# Nanobody design against a bacterial copper chaperone

A phenylalanine, set between the cysteines of a Cys-Pro-Phe-Cys motif at the start of a helix, is the landmark of this site on a bacterial copper chaperone. All structures and binding outcomes here are computed predictions, not measurements.

Target: MASLTVLSGLIEERHPISTRSRQVMKKQWLMAMIIGLVLAQGAWAAGKHYEMRVDGLACPFCAYGIEKKFKAIEGVEAIDVDLDKGLVSVDTGDEVTFTDEQMKQLFGDSGFTYRSMKVTPR

Starting nanobody: QVQLQESGGGSVQAGGSLTLSCAASGYTDSLDVEGWFRQAPGKENEGVAAIYTDTGKTTYADSVKGRFTISRDNAKDTVYLRMNSLKPEDTAIYYCASTSKNSESGVTPDYWGQGTQVTVSS

Computed backbone of the complex, before any changes:
């Protein structure tokens, strides 16, 4: 702003310490923003992982039928049926909530016996 | 539509082996799961084995695990059931069956073959 003309007695050439401090604060702000950005990226992988124990998974085509039933539920992202372990694993979005009563009905309608469910965040 | 044709049935002594084939024709790209059912005299229809056309995942009834193997030749649109260590109780009419990607239920196959007799004598 100020032209370097004439007012030399009242205005020193500014070598403000704030310029160096501003450079250090800029690096600190950039590192803080990068760290904050990296931490925030972890929050975008939200969802649920359901594991259900089921007895009577002996019908080869019934496993496929169970998969179709779950895939028809809005918010189901993945499903795996392990007949040998009697384990049905379902990945969902955060908005999906399965209840024991719902699962007992779903598996019971296909001739299976629902035993238990465990949910963990993913 | 899809047509299914079984072959390879016949008579064998207990402990013997037999391989069934199921050739599919028509709109076979619409098939999602293929497999085998059997019906013994005086008994209900029973699922034996199934294979997923996209992943090759296999499922088996408990009564045949470790003795029967299902496989698929994608180039020939043919499914095989290799039956080892056959028992008299394996005597049945064996039906090839398949479920299309558009099936509502998925539990009941959409297409059925005519059946092939397997007889296991002691």
């Amino acid at each position: 702003m100020a032209s370097l003309t004439v007012l030399s007695g009242l205005i020193e050439e500014r070598h403000p310490i704030s310029t160096r401090s501003r450079q250090v604060m800029k690096k600190q702000w950039l590192m803080a923003m990068i760290i904050g950005l990296v931490l925030a990226q972890g929050a975008w992988a939200a969802g649920k992982h359901y594991e259900m124990r089921v007895d009577g998974l002996a019908c080869p085509f019934c496993a496929y039928g169970i998969e179709k039933k779950f895939k028809a539920i809005e918010g189901v992202e993945a499903i795996d049926v392990d007949l040998d372990k009697g384990l049905v694993s379902v990945d969902t979005g955060d908005e999906v909530t399965f209840t024991d009563e719902q699962m007992k009905q779903l598996f019971g309608d296909s001739g299976f016996t629902y035993r238990s469910m465990k949910v963990t965040p993913r | 539509q899809v047509q299914l044709q079984e072959s390879g049935g016949g008579s064998v002594q207990a402990g013997g082996s037999l391989t069934l084939s199921c050739a599919a024709s028509g709109y076979t790209d619409s098939l999602d799961v293929e497999g085998w059912f059997r019906q013994a005299p005086g008994k209900e229809n029973e699922g034996v084995a199934a294979i997923y056309t996209d992943t090759g995942k296999t499922t088996y009834a408990d009564s045949v695990k470790g003795r029967f193997t299902i496989s698929r030749d994608n180039a020939k649109d043919t499914v095989y059931l290799r039956m080892n260590s056959l028992k008299p109780e394996d005597t049945a009419i064996y039906y090839c069956a398949s479920t299309s990607k558009n099936s509502e239920s998925g539990v009941t196959p959409d297409y059925w073959g005519q059946g092939t007799q397997v007889t296991v004598s002691s």

Numbering is sequential along each chain, not by an antibody scheme. Initially, binder Val33, Phe37, Ala50 and Pro109 surround the landmark, target Phe61, while binder Asp32, Val33, Tyr52 and Thr99 meet target Tyr64. Each round changes the incumbent, the best binder so far, and is judged against it.

## Round 1

Predicted affinity for p.Gly35His with p.Tyr52Thr: severely compromised. In the incumbent, CDR1 Gly35 grazes target Phe61, and CDR2 Tyr52 lies against and hydrogen-bonds to target Tyr64 and Glu67. The variant has no reliable pose, so crowding by histidine and loss of the tyrosine ring are only possible causes.

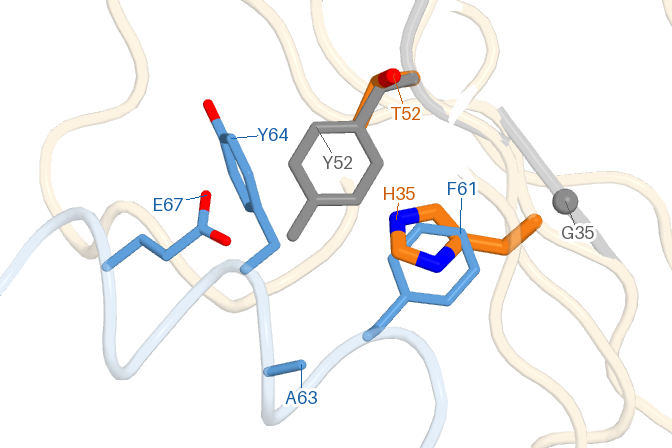
Changes p.Tyr52Thr and p.Gly35His, overlaid on the earlier pose, with old side chains gray, new ones orange, and target Phe61, Ala63, Tyr64 and Glu67 blue. Each close-up shows one of several predicted models, with close polar atoms joined by dashes; the text follows the consensus of the predictions, so the two can differ.

## Round 2

The CDR3 pair p.Ala97Trp and p.Val107Tyr appears to impair predicted binding greatly. Beforehand, binder Ala97 just reaches target Phe61 and binder Val107 rests on target Gly65. The variant cannot be placed with confidence; either larger side chain might be responsible.

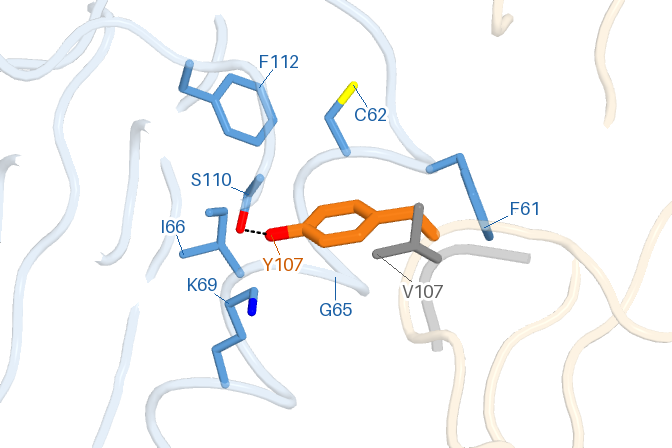
Change p.Val107Tyr with target Phe61, Cys62, Gly65, Ile66, Lys69, Ser110 and Phe112.

## Round 3

For p.Glu34Met with p.Glu104Lys, the predicted outcome is about the same affinity, in a different pose. Binder position 34 skims target Phe61 either way, and position 104 loses a faint contact with target Lys68. Neither glutamate seems essential, and the incumbent stays.

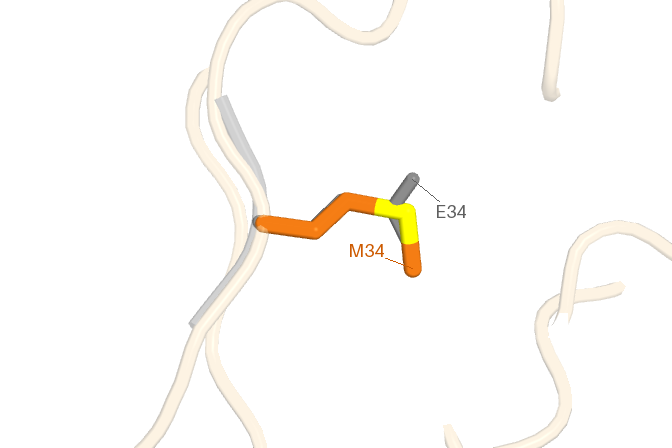
Change p.Glu34Met, with the old binder overlaid on the new pose and no target residue near enough to draw.

## Round 4

Expected consequence of p.Ala50Pro and p.Ser105Thr: weakened binding. Binder Ala50 sits against target Pro60 and Phe61, while binder Ser105 brushes target Gly65 and Lys68. No dependable pose emerges. Proline restricts the backbone and may distort CDR2.

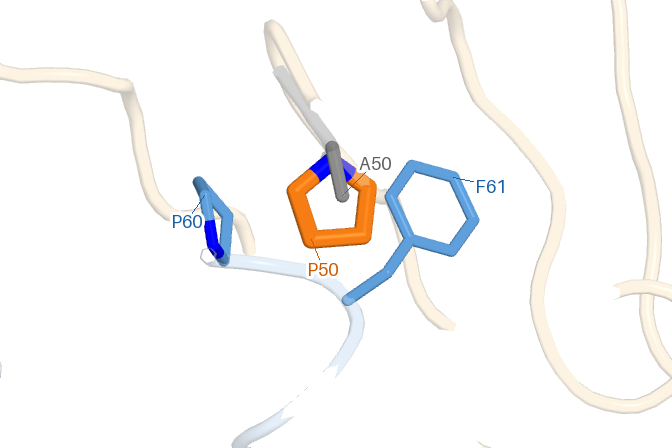
Change p.Ala50Pro with target Pro60 and Phe61.

## Round 5

Next come p.Tyr52Trp and p.Thr59Leu, both in CDR2. Predicted call: enhanced binding. Binder Trp52 gives up a hydrogen bond to the target's Tyr64 backbone, keeps the one to Glu67, and covers Ala63 as well as those two. Binder Leu59 stays against target Pro60 and Leu83, without threonine's bond to the Pro60 backbone, and framework Phe37 now reaches target Cys59. Added nonpolar contact plausibly outweighs the lost bonds. Both changes carry forward.

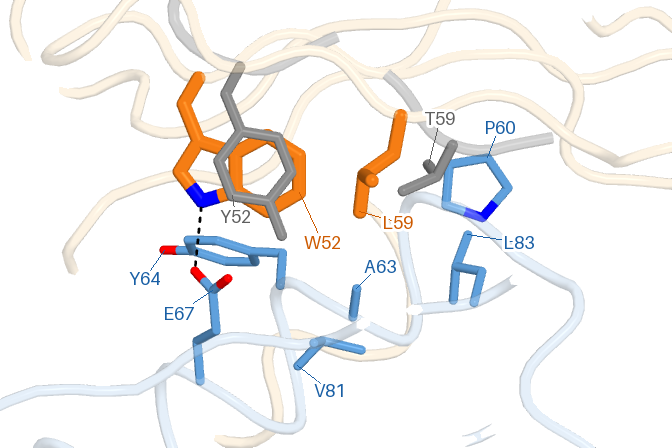
Changes p.Tyr52Trp and p.Thr59Leu with target Pro60, Ala63, Tyr64, Glu67, Val81 and Leu83.

## Round 6

Predicted affinity for p.Trp52Val with p.Ser105Asp: compromised. Valine retains target Tyr64 but loses Ala63 and Glu67, while binder Asp105 remains peripheral. Other contacts shift, including a new salt bridge from binder Asp32 to target Lys68, but apparently cannot replace the broad indole ring.

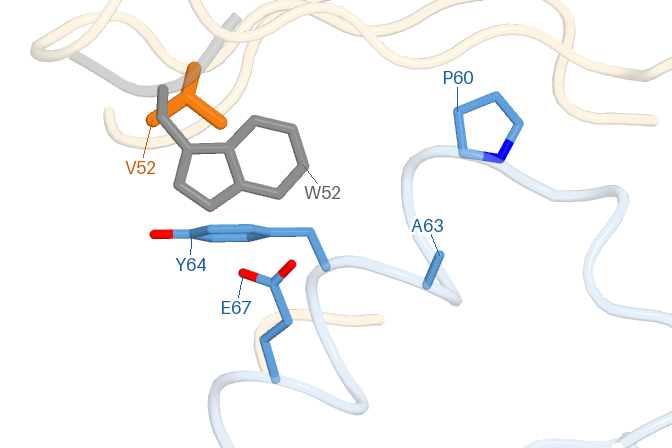
Change p.Trp52Val with target Pro60, Ala63, Tyr64 and Glu67.

## Round 7

Together, p.Glu104Ile and p.Gly106Ser appear to impair modelled binding severely. In the incumbent's CDR3, Glu104 grazes target Lys68, and the glycine lies lightly along target Phe61, Tyr64, Gly65 and Lys68. The loop may need glycine's size or flexibility, but there is no trustworthy pose to check.

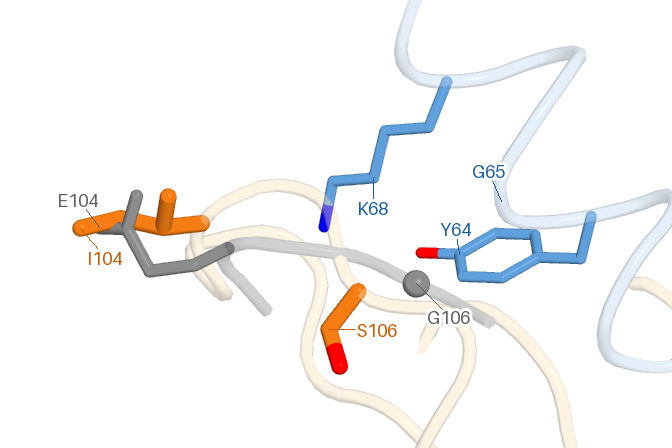
Changes p.Gly106Ser and p.Glu104Ile with target Tyr64, Gly65 and Lys68.

## Round 8

For p.Ser105Asp with p.Val107Tyr, the predicted outcome is a gain of affinity. Where valine meets only target Gly65, tyrosine also covers Cys62, Ile66, Lys69, Ser110 and Phe112, and hydrogen-bonds to Ser110. Binder Asp105 hardly contacts anything, so filling this patch is the likelier explanation, though it is not isolated. In hindsight, suspicion for round 2 falls on p.Ala97Trp. Asp105 and Tyr107 join the incumbent.

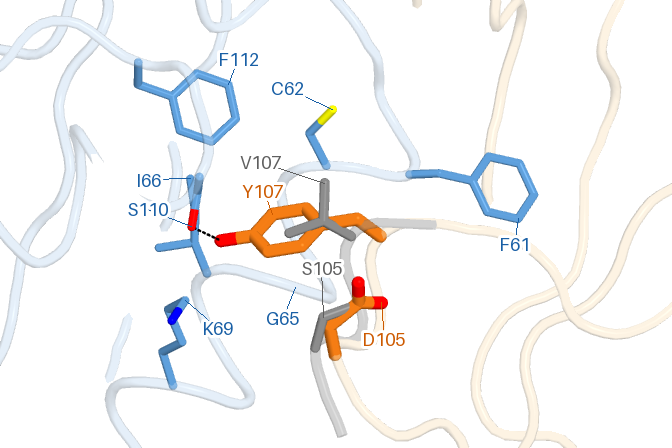
Changes p.Val107Tyr and p.Ser105Asp with target Phe61, Cys62, Gly65, Ile66, Lys69, Ser110 and Phe112.

## Round 9

Computed consequence of p.Thr99His and p.Tyr107Asn: weakened binding. In CDR3, His99 adds target Phe61 to threonine's contact with Tyr64, but the asparagine only brushes target Gly65, Lys69 and Ser110. A short polar side chain probably leaves too much of that patch uncovered.

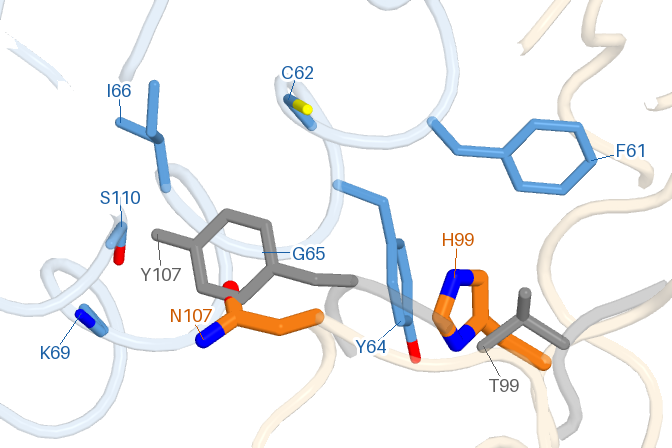
Changes p.Tyr107Asn and p.Thr99His with target Phe61, Cys62, Tyr64, Gly65, Ile66, Lys69 and Ser110.

## Round 10

This round looks at p.Glu34Leu and p.Leu59Phe. Predicted call: sharply reduced binding. Binder position 34 still skims target Phe61, while binder Phe59 adds target Ala63. However, binder Trp52 and Lys57 lose their hydrogen bond and salt bridge to target Glu67, and binder Phe37 loses target Cys59. The bulkier ring may displace CDR2.

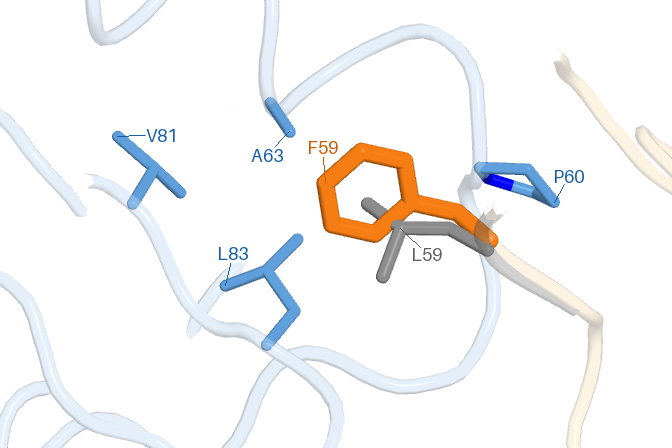
Change p.Leu59Phe, with the old binder overlaid on the new pose, beside target Pro60, Ala63, Val81 and Leu83.

## Round 11

Predicted affinity for p.Gly35Leu with p.Leu59Lys: severely compromised. Binder Leu35 presses on target Phe61, and binder Lys59 adds a hydrogen bond to the target's Val81 backbone. Yet binder Val33, Phe37 and Ala50 lose target Phe61, Cys59 and Pro60 respectively, suggesting that the motif is pushed from its seat.

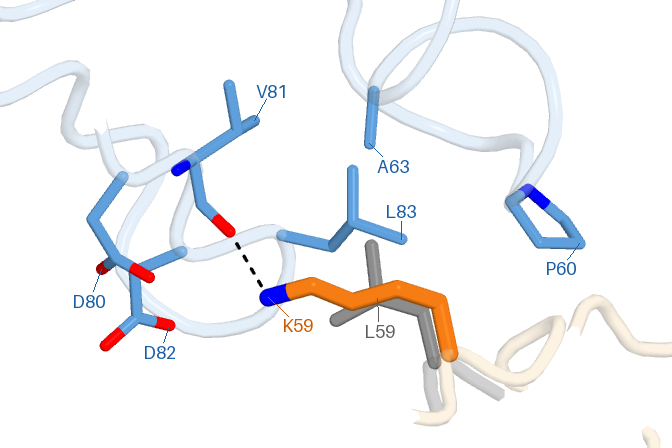
Change p.Leu59Lys with target Pro60, Ala63, Asp80, Val81, Asp82 and Leu83.

## Round 12

The pair p.Asp105Glu and p.Gly106Asn appears to impair predicted binding. Binder Glu105 gains contact with target Lys69 as binder Tyr107 loses it. Of glycine's light contacts, asparagine keeps only target Gly65. Either change could disturb how CDR3 follows the helix.

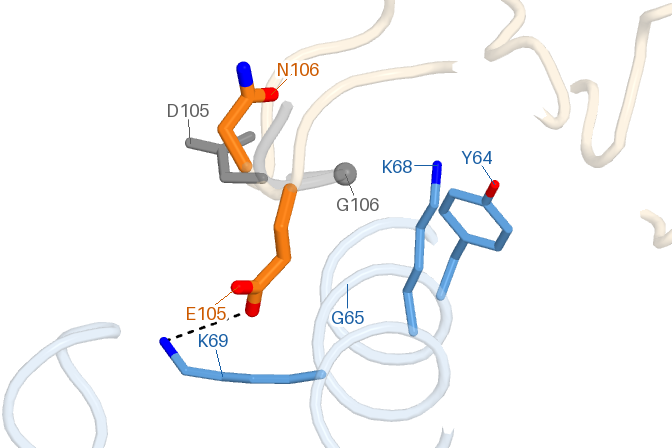
Changes p.Gly106Asn and p.Asp105Glu with target Tyr64, Gly65, Lys68 and Lys69.

## Round 13

For p.Glu34Met with p.Thr99Ile, the predicted outcome is a gain of affinity. Binder Ile99 spans target Phe61 and Tyr64, where threonine meets only the latter. Binder Gly106 gains a backbone-to-backbone hydrogen bond with target Gly65, while binder Pro109 leaves target Phe61. The methionine remains marginal, as in round 3, so a nonpolar fit against both rings is a plausible but unproven cause. Both changes are kept.

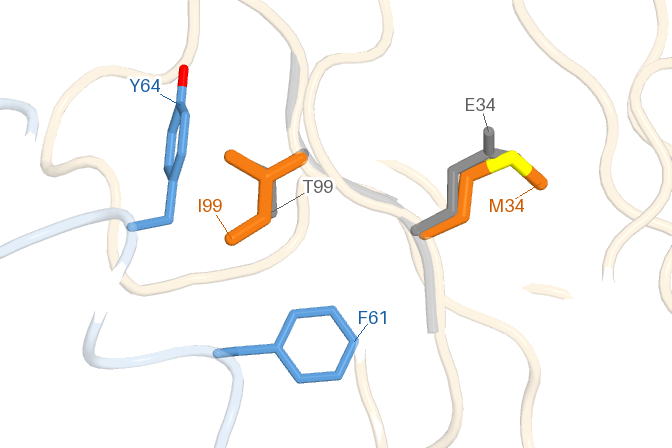
Changes p.Thr99Ile and p.Glu34Met with target Phe61 and Tyr64.

## Round 14

Expected consequence of p.Ser103Thr and p.Tyr107Met: roughly preserved binding. Binder position 103 bonds to target Lys68 through its backbone either way. Methionine covers the same patch as tyrosine without the incumbent's hydrogen bonds to target Ser110 and the Ile66 backbone, suggesting that fit matters more than the hydroxyl. The incumbent stays.

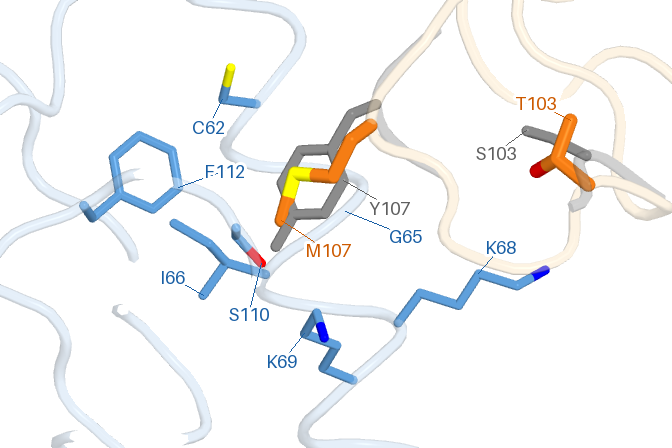
Changes p.Tyr107Met and p.Ser103Thr with target Cys62, Gly65, Ile66, Lys68, Lys69, Ser110 and Phe112.

## Round 15

Next are p.Val33Leu and p.Gly35Ala in CDR1. Predicted call: greatly reduced binding. Leucine keeps valine's contacts with target Phe61 and Tyr64. Alanine now bears on Phe61, while binder Ala50 loses that ring and binder Phe37 loses target Cys59. Even a methyl group may crowd this spot.

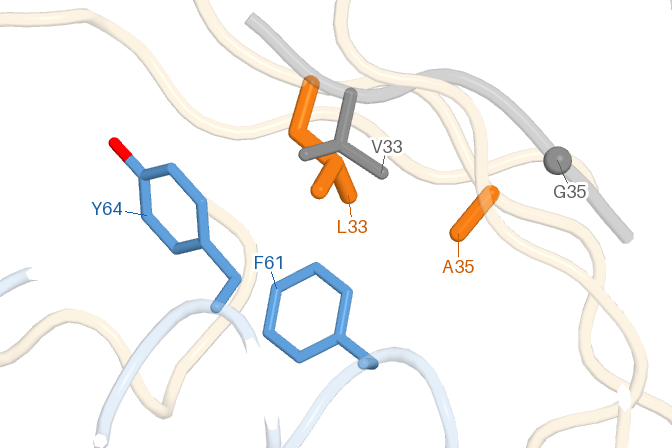
Changes p.Val33Leu and p.Gly35Ala with target Phe61 and Tyr64.

## Round 16

Predicted affinity for p.Gly35Ala with p.Tyr107Arg: severely compromised. Alanine again meets target Phe61, with the same losses at binder Phe37 and Ala50. Arginine retains only target Ser110, and its charge may be unwelcome near target Lys69. Both changes could contribute.

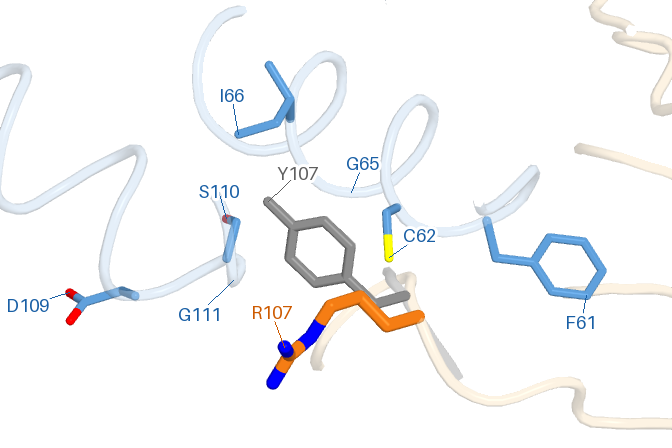
Change p.Tyr107Arg with target Phe61, Cys62, Gly65, Ile66, Asp109, Ser110 and Gly111.

## Round 17

Combining p.Asp32Thr and p.Gly35Ala appears to impair computed binding greatly. The incumbent's Asp32 rests against and hydrogen-bonds to target Tyr64. The variant's pose is too uncertain to explain the drop, though it echoes every other replacement of binder Gly35.

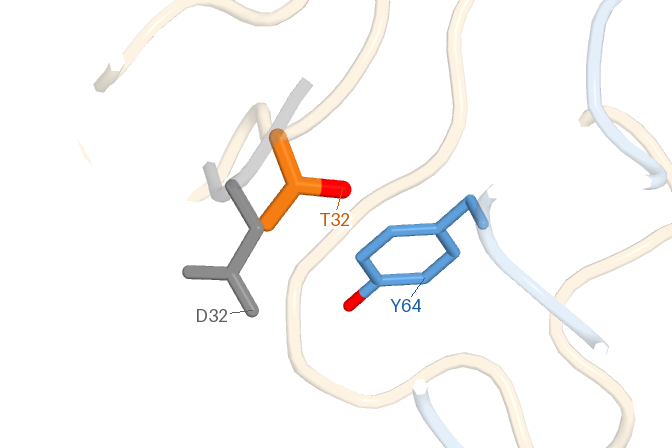
Change p.Asp32Thr with target Tyr64.

## Round 18

For p.Lys57Arg with p.Tyr107Trp, the predicted outcome is a large loss of affinity. In CDR2, arginine keeps the salt bridge to target Glu67, but binder Trp52 loses its hold on that glutamate. Binder Trp107 covers tyrosine's patch without its hydrogen bonds. Since methionine manages without them, extra bulk at either position is the likelier problem.

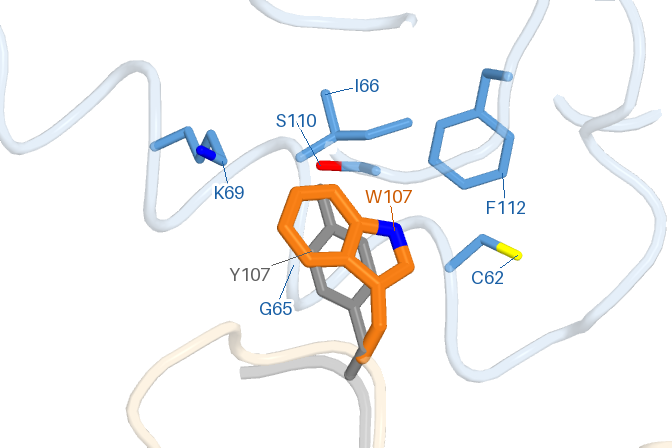
Change p.Tyr107Trp with target Cys62, Gly65, Ile66, Lys69, Ser110 and Phe112.

## The resulting design

The best design comes from round 13 and carries p.Glu34Met, p.Tyr52Trp, p.Thr59Leu, p.Thr99Ile, p.Ser105Asp and p.Val107Tyr. Its predicted binding is far better than the starting nanobody's, with moderate confidence in the interface.

Final sequence: QVQLQESGGGSVQAGGSLTLSCAASGYTDSLDVMGWFRQAPGKENEGVAAIWTDTGKTLYADSVKGRFTISRDNAKDTVYLRMNSLKPEDTAIYYCASISKNSEDGYTPDYWGQGTQVTVSS

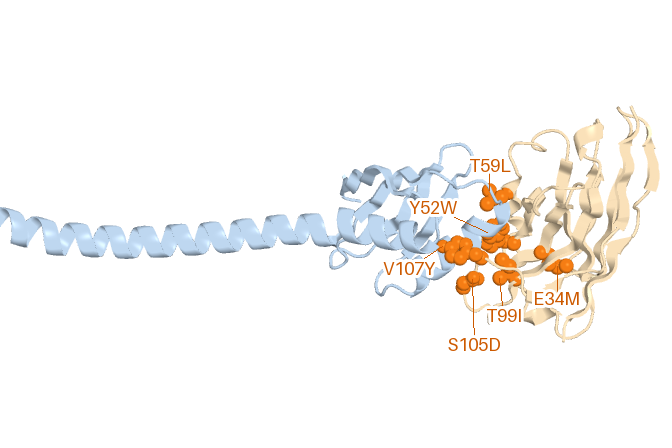
The final complex, with target pale blue, binder pale orange, and side chains differing from the start as orange spheres.

## What this target wants

Because changes come in pairs, preferences at single positions are inferences. Around target Phe61 and Tyr64, the predictions favor a nonpolar cradle of binder Val33, Phe37, Ala50 and Ile99, with Gly35 leaving room. In CDR2, they favor Trp52 and Lys57 holding target Glu67, and a medium aliphatic side chain, Leu59, against target Pro60 and Leu83. In CDR3, they favor Gly106 beside the helix, backbone hydrogen bonds to target Lys68, and tyrosine or methionine at 107 reaching target Ile66 and Phe112.

They disfavor any side chain at binder position 35, replacing Gly106, shrinking position 52, and phenylalanine or lysine at 59. Variants with Pro50, Trp97, or asparagine, arginine or tryptophan at 107 also fare worse. A new contact seems a poor trade when it loosens the grip on the target's cysteine motif or Glu67.